Target, the probable septum site-determining protein MinC from Aliivibrio salmonicida: MTKTADLKGSNFTLSVLHLPNDDITQALSMLEQKVAQAPSFFASAPVVINIENVSNEINFVDLKLGVERTGMIPVGITGCKDKEKQAQATSAGFAVMTSFTPQQVTQKANMQPTKVVRTPIRSGQQVYAKDADLVILNHVSPGAEVIADGSIHIHGTLRGRAIAGASGQKEAKIFCKNLQAELISIAGNYWLSDQINKEYWHQNVMVTMVEDHIKIDTLTL

Starting design, a 73-residue minibinder: SNAMLDQFLDFVRENPGLNKKQYAAVLRQFFRQGGQIPEELLRYELRQAGFDFEDFAADPEIRRALEEAARNQ

In silico complex, binder last:
């Protein structure tokens, strides 16, 4: 029994066609039926195809053409970890979207449990929380680096580097008890130590991104 | 709203493999959902993605959305 392909959207979102199994022809037929229900809504609209449930080889050229026949524009492939399939998709003209979610900031459908580290992060060490928040229950030494796709909470002194929202999440925050950082970054925007106003040094702070600029607030707790 | 703009910007910045047609489709969808973007910012984003703004402004739907945004200033 075949599963129905699902097409959803909210806020700023892109439609995602979830392929339920290896029968791509049937999924494309169901997409045509869905598009026929609201032709003006779907005309020239972008769609991302999730292939995580497809185990067989995929003819990506045929997939692209099949989606295009519906009047939609296939923009990308998600749900694929196989590098050979990724290369085939790219060759056929898809963007490969390894971290895509429809509501990237607010939905976080693939968020992992918060990563907690209780030991000091020492010079030359790097800690990365993929698809997760990071909590450090100790200090971050000079020359150490802590990275998260989500927010970073440092219950200690930050002397090294902290990189939150590493996948592009602008709502990510950095908290630390004592700011002495070499670098702070949220979603690719960064300040080096010499760019940080001295009034924030040694302070308990929250670091955020506001209108593409880093902002630091002192916390009185 | 700013949240919608932020979500659009996050998507295009995180997906540098989008070609021009795909980028335009995403941008049209952003406008169809009520999104607004300052023209100067769109010019910057398109240049960062390797695209010529005038190719996008030639799209009637995109042009109309930019003209509407300019009129609302």
């Amino acid at each position: 029994m075949t599963k129905t392909a699902d097409l959803k959207g909210s806020n700023f979102t892109l439609s995602v066609l979830h392929l339920p199994n290896d029968d791509i022809t049937q999924a494309l037929s169901m997409l045509e039926q869905k598009v026929a229900q609201a032709p003006s809504f779907f005309a020239s609209a972008p769609v991302v195809i999730n292939i995580e449930n497809v185990s067989n080889e995929i003819n990506f050229v045929d997939l692209k053409l099949g989606v295009e026949r519906t009047g939609m524009i296939p923009v990308g492939i998600t749900g694929c970890k196989d590098k050979e399939k990724q290369a085939q998709a790219t060759s056929a003209g898809f963007a490969v979207m390894t971290s895509f979610t429809p509501q990237q900031v607010t939905q976080k459908a693939n968020m992992q449990p918060t990563k907690v580290v209780r030991t000091p992060i020492r010079s030359g060490q790097q800690v990365y929380a993929k698809d997760a928040d990071l909590v450090i229950l100790n200090h971050v030494s000079p020359g150490a680096e802590v990275i998260a796709d989500g927010s970073i909470h440092i219950h200690g002194t930050l002397r090294g580097r902290a990189i939150a929202g590493a996948s592009g999440q602008k709502e990510a925050k950095i908290f630390c008890k004592n700011l002495q950082a070499e670098l702070i970054s949220i979603a690719g925007n960064y300040w080096l130590s010499d760019q940080i106003n001295k009034e924030y040094w040694h302070q308990n702070v929250m670091v955020t991104m506001v209108e593409d600029h880093i902002k630091i607030d002192t916390l009185t707790l | 709203s700013n949240a919608m703009l932020d979500q659009f910007l996050d998507f295009v910045r995180e997906n540098p493999g989008l070609n021009k047609k795909q980028y335009a489709a995403v941008l049209r969808q952003f406008f169809r959902q009520g999104g607004q973007i300052p023209e100067e910012l769109l010019r910057y984003e398109l240049r960062q993605a390797g695209f010529d703004f005038e190719d996008f402004a030639a799209d009637p739907e995109i042009r109309r959305a930019l003209e509407e945004a300019a009129r609302n200033q």

The site is mostly loops, offering hydrophobic side chains and exposed backbone. Binder helix 1 gathers Met4, Gln7, Phe8 and Phe11 around target Phe12. Helix 2 covers target Leu14, Pro46, Ile73 and Val75, while its Gln22, Arg32 and Gln33 hydrogen bond to the target backbone. All structures and binding effects here are computed, not measured.

Step 1 is Gln7Tyr+Phe8Trp+Asp10Glu, and predicted affinity goes down slightly. Tyr7 reaches target Thr13, Pro102 and Gln103, but trades the glutamine's hydrogen bond to the Phe12 backbone for one to the Thr101 backbone. Trp8 stays on target Phe12, and neither acid at binder position 10 makes a lasting contact. No single swap can be blamed, and the starting design remains the parent sequence.

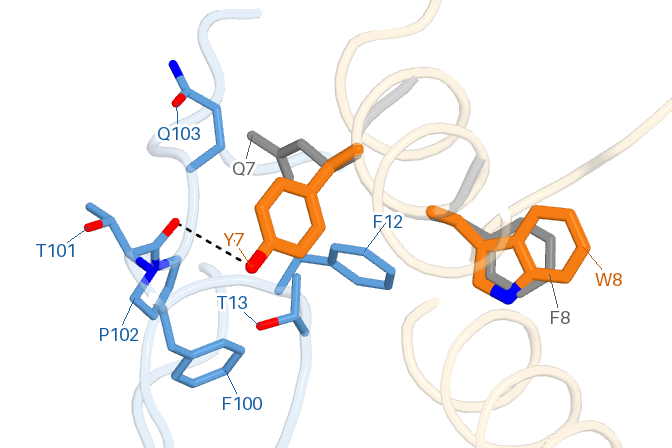
Gln7Tyr and Phe8Trp near target Phe12, Thr13 and Phe100 to Gln103, with old side chains gray, new ones orange and target residues blue. Only one of the repeated predictions is pictured each time, with dashes for its possible hydrogen bonds; the text follows the consensus of the predictions, so the two can differ.

Step 2, Phe8Ile, gives a predicted affinity gain. Both side chains lie against target Phe12, but the binder resettles: its Gln7 meets target Asn11, its Leu18 meets Phe94, and its Asn15 moves from Met97 to Ala95. The smaller, branched side chain may allow a better seating among these particular neighbors. Ile8 is carried forward.

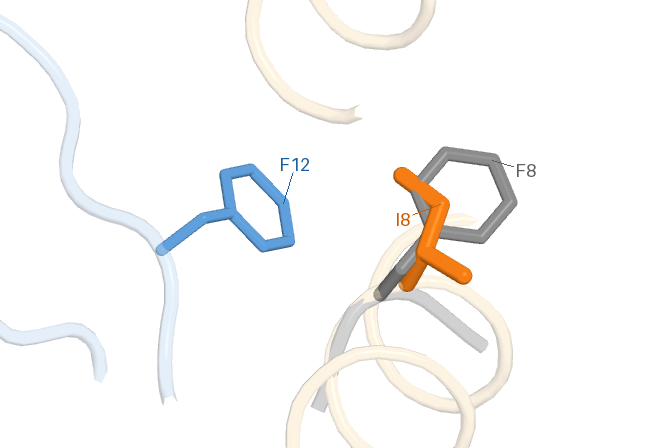
Phe8Ile beside target Phe12, with the old binder overlaid on the new pose.

In step 3, introducing Gln29Met is expected to raise binding. The pose shifts, though old and new residues both touch target Leu14 and Pro46. Those partners are nonpolar, so a flexible thioether plausibly suits them better than an amide, which is costly to take out of water. Met29 joins the parent sequence.

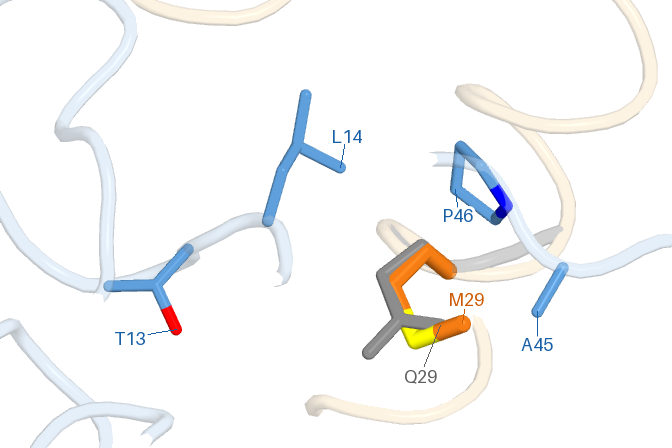
Gln29Met with target Thr13, Leu14, Ala45 and Pro46.

The binder bearing Phe11Leu, step 4, is modelled to engage the target far less tightly than the parent sequence does. Position 11 leaves target Met97 for Leu7, and binder Gln7 gives up target Phe12 for the backbone of Lys8 and Gly9. In this background, removing the ring seems to let helix 1 slip out of place. The swap is dropped.

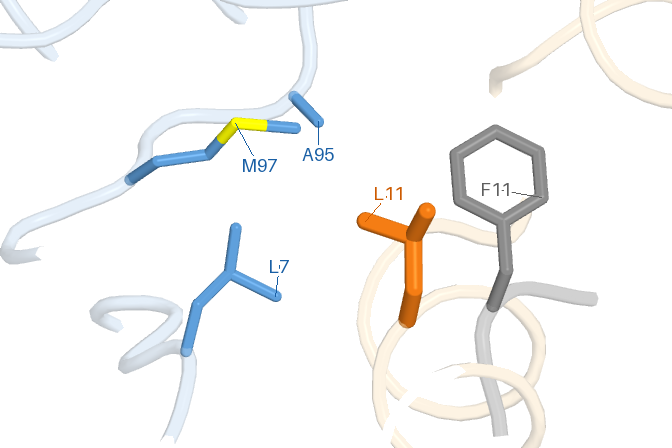
Phe11Leu with target Leu7, Ala95 and Met97.

Step 5 tries Met4Ala, and predicted affinity stays about the same. The methionine touches target Asn11 and Phe12, whereas alanine keeps Asn11 and forms a main-chain hydrogen bond with Ser10. New contacts from binder Ala3 to target Lys8 and Gly9 may offset the lost bulk. The parent sequence keeps Met4.

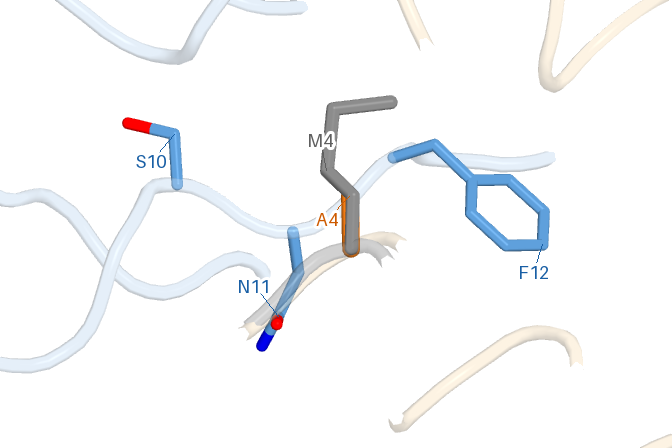
Met4Ala alongside target Ser10, Asn11 and Phe12.

Step 6, Val26Leu, comes out as a probable loss of predicted affinity. Valine rests on target Phe12 and Val75, while the longer leucine meets Leu14 and Pro46. The binder moves, and its Met4 comes off target Asn11 and Phe12, so the extra bulk may be awkward with the current helix 1. Val26 stays.

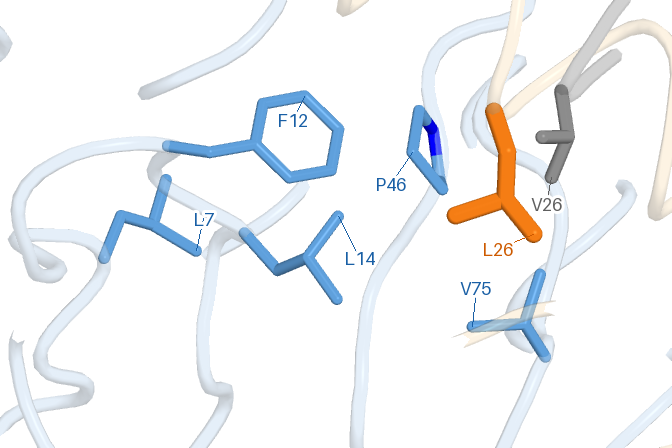
Val26Leu among target Leu7, Phe12, Leu14, Pro46 and Val75.

Introducing Met4Ala+Phe11Leu in step 7 is predicted to lower binding. Ala4 holds only target Asn11, and Leu11 lands on target Phe100 instead of Met97. As in step 4, binder Gln7 loses its hydrogen bond to the target Phe12 backbone, which may be part of the cost. Neither swap is kept.

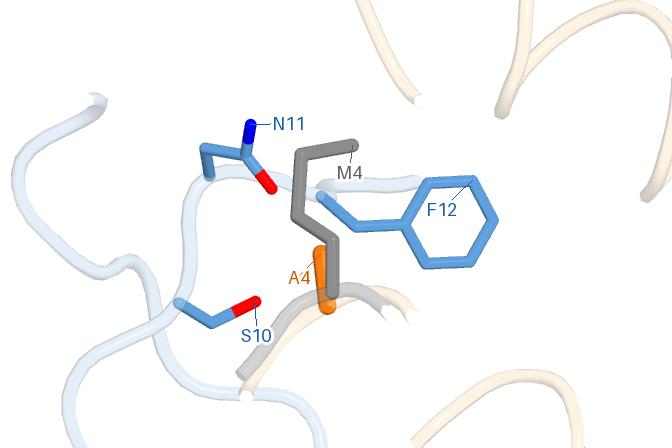
Met4Ala near target Ser10, Asn11 and Phe12.

With Ile8Phe+Arg47Glu, step 8, the binder is computed to hold the target less tightly than the parent sequence does. Ile8 sits on target Phe12, but the restored ring only grazes Thr13, and binder Met4 and Gln7 lose contacts with Phe12 too. Position 47, in helix 3, has no stable target contact with either charge. The two effects can't be separated, and both swaps are discarded.

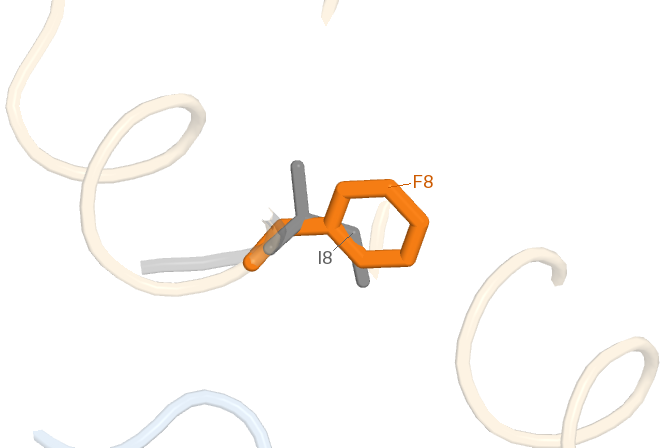
Ile8Phe, with the old binder overlaid on the new pose and no target residue near enough to draw.

Step 9 is Met29Lys, and predicted affinity goes down sharply. The variant has no reliable pose, so there are no new contacts to read. A likely reason is that it puts a charge where methionine lies against nonpolar target Leu14 and Pro46, consistent with the preference for methionine over glutamine. Met29 is retained.

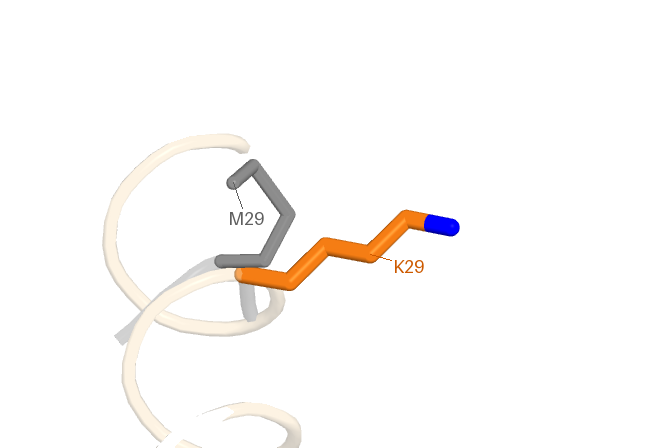
Met29Lys, with no target residue close enough to be shown.

Step 10, Gly17His+Asn19Glu, yields a slight gain in predicted affinity. Both swaps are in the loop between binder helices 1 and 2. Where glycine has no steady partner, His17 touches target Thr90, Gly93 and Phe94 and hydrogen bonds to the Phe94 backbone. Asn19 only brushes target Lys64, while Glu19 forms a salt bridge with it, albeit near the like charge of Glu68. Binder Lys21 also leaves target Ile73 to pair with Glu68. Either swap could be responsible, and both go forward.

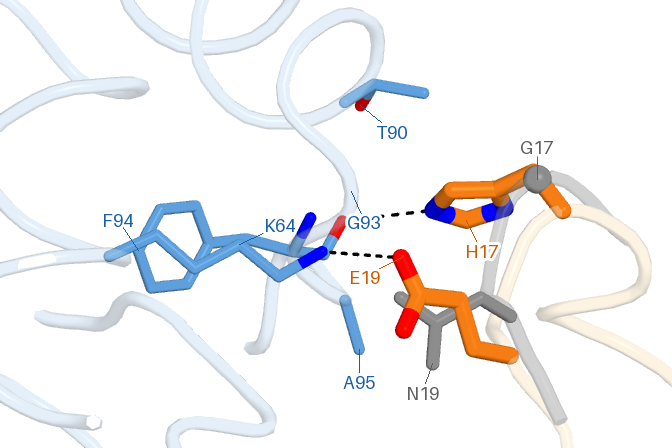
Gly17His and Asn19Glu with target Lys64, Thr90, Gly93, Phe94 and Ala95.

In step 11, introducing Ile8Phe+Phe11Leu+Val26Leu is predicted to raise binding. Position 8 stays on target Phe12, Leu11 keeps target Met97 and adds Phe12, and Leu26 leaves target Phe12 to span Leu14, Pro46 and Val75. Binder Gln7 and Gln33 gain hydrogen bonds to target Asn11 and Thr13 respectively, while binder His17 loses Thr90 and Gly93.

Each of these swaps has appeared in a variant predicted to be worse, or probably worse. Together they may redistribute volume, with the smaller residue at 11 making room for larger ones at 8 and 26. All three enter the parent sequence.

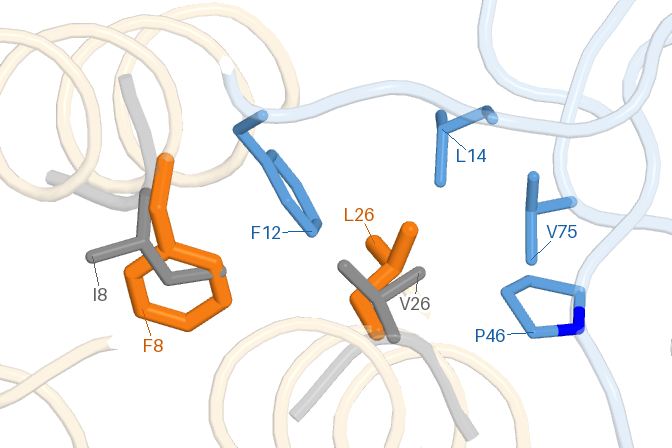
Val26Leu and Ile8Phe with target Phe12, Leu14, Pro46 and Val75.

The binder bearing Gln33Leu, step 12, is expected to engage far less tightly than the parent sequence. Glutamine hydrogen bonds to both the side chain and backbone of target Thr13, which a leucine side chain cannot do. Leu33 instead meets target Phe12, Phe41, Gly188 and Tyr190 in a shifted pose, and binder Met4 comes off Ser10 and Asn11. The new hydrophobic contact apparently fails to replace a polar anchor, so Gln33 stays.

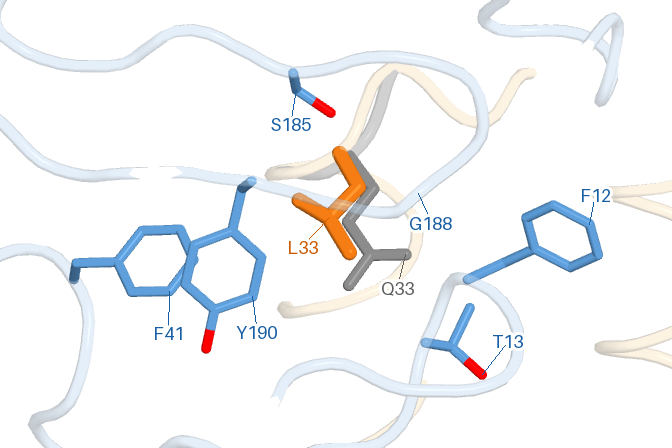
Gln33Leu with target Phe12, Thr13, Phe41, Ser185, Gly188 and Tyr190.

Step 13 is Ser1Gln, and predicted affinity is essentially unchanged. Neither residue at the binder's N-terminus contacts the target consistently, which fits a neutral result. The swap isn't adopted.

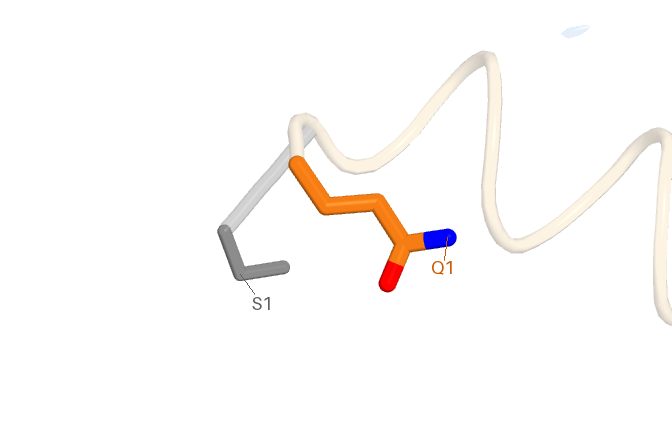
Ser1Gln, with no target residue within drawing range.

Step 14, Arg32Met, brings a predicted affinity loss. The arginine, on helix 2, only skims target Phe41, Ala43 and Ala45, whereas methionine settles onto Phe41. The binder shifts, however, and its Met4 loses target Ser10, Asn11 and Phe12. A closer local contact may thus come at the expense of helix 1. Arg32 remains.

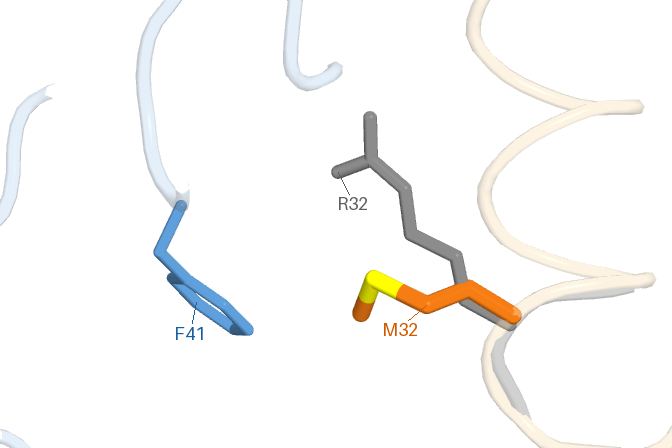
Arg32Met next to target Phe41.

Introducing Gln7Glu+Met29Gln in step 15 probably lowers predicted binding. Glu7 still touches target Asn11 and bonds to the Phe12 backbone, but lacks the glutamine's hydrogen bond to Asn11. Gln29 keeps target Phe12 and Pro46 and loses Ala45. The direction agrees with step 3, though either swap could contribute, and neither is kept.

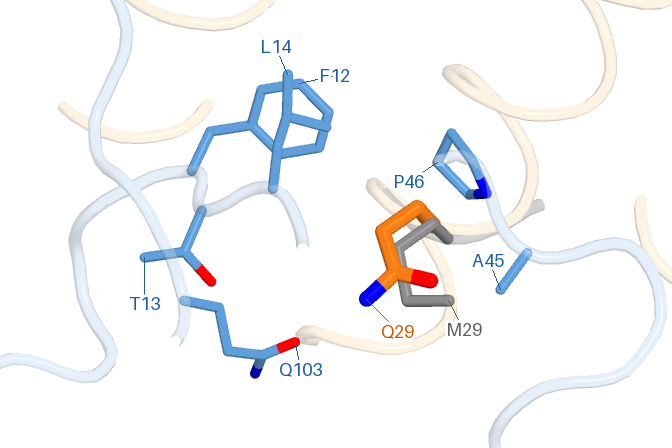
Met29Gln with target Phe12, Thr13, Leu14, Ala45, Pro46 and Gln103.

With Lys21Glu+Gln22His+Arg28Lys, step 16, the binder is modelled to engage far less tightly than the parent sequence. Position 21 touches target Ile73 either way. His22 rests on target Ile73 and Val75 but lacks the glutamine's hydrogen bonds to the Pro74 and Gly93 backbone, and Lys28 loses the arginine's bond to the target Ser44 backbone. Losing these helix 2 anchors is a plausible cause, though no swap is isolated. All three are dropped.

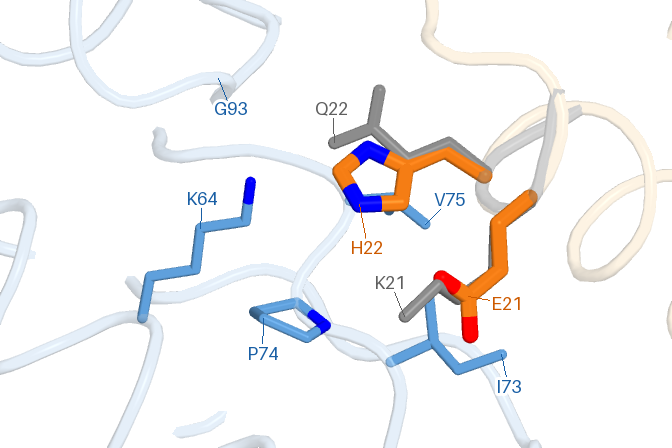
Gln22His and Lys21Glu with target Lys64, Ile73, Pro74, Val75 and Gly93.

The best design overall is the one from step 11, predicted to bind far better than the start. It carries Phe11Leu+Gly17His+Asn19Glu+Val26Leu+Gln29Met, with position 8 back at phenylalanine.

Final sequence: SNAMLDQFLDLVRENPHLEKKQYAALLRMFFRQGGQIPEELLRYELRQAGFDFEDFAADPEIRRALEEAARNQ

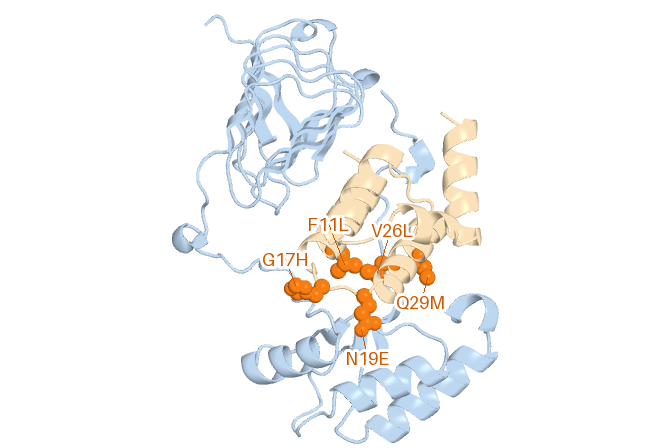
The whole final complex, with the target pale blue, the binder pale orange and side chains that differ from the start as orange spheres.

For this target, the predictions favor a closely fitted hydrophobic face. Binder Met4, Phe8, Leu11, Met29 and Phe30 surround target Phe12, while binder Ala25 and Leu26 cover the patch of Leu14, Pro46, Ile73 and Val75. Position 29 does best with nonpolar methionine, and position 4 tolerates alanine as a single swap. Positions 8, 11 and 26 are best sized as a group, since the leucines at 11 and 26 are favored together with Phe8 but not singly with Ile8.

Around that face, the predictions favor polar side chains that can reach the target's loops: binder Gln7 to Asn11 and the Phe12 backbone, Gln22 to the Pro74 and Gly93 backbone, Arg28 to the Ser44 backbone, and Gln33 to Thr13. Only Gln33 among these is tested alone. In the binder loop, His17 and Glu19 add a little as a pair, with the acid facing target Lys64. What to avoid is lysine at 29, hydrophobic replacements like those tried at 32 and 33, and swaps that pick up new contacts while costing these hydrogen bonds.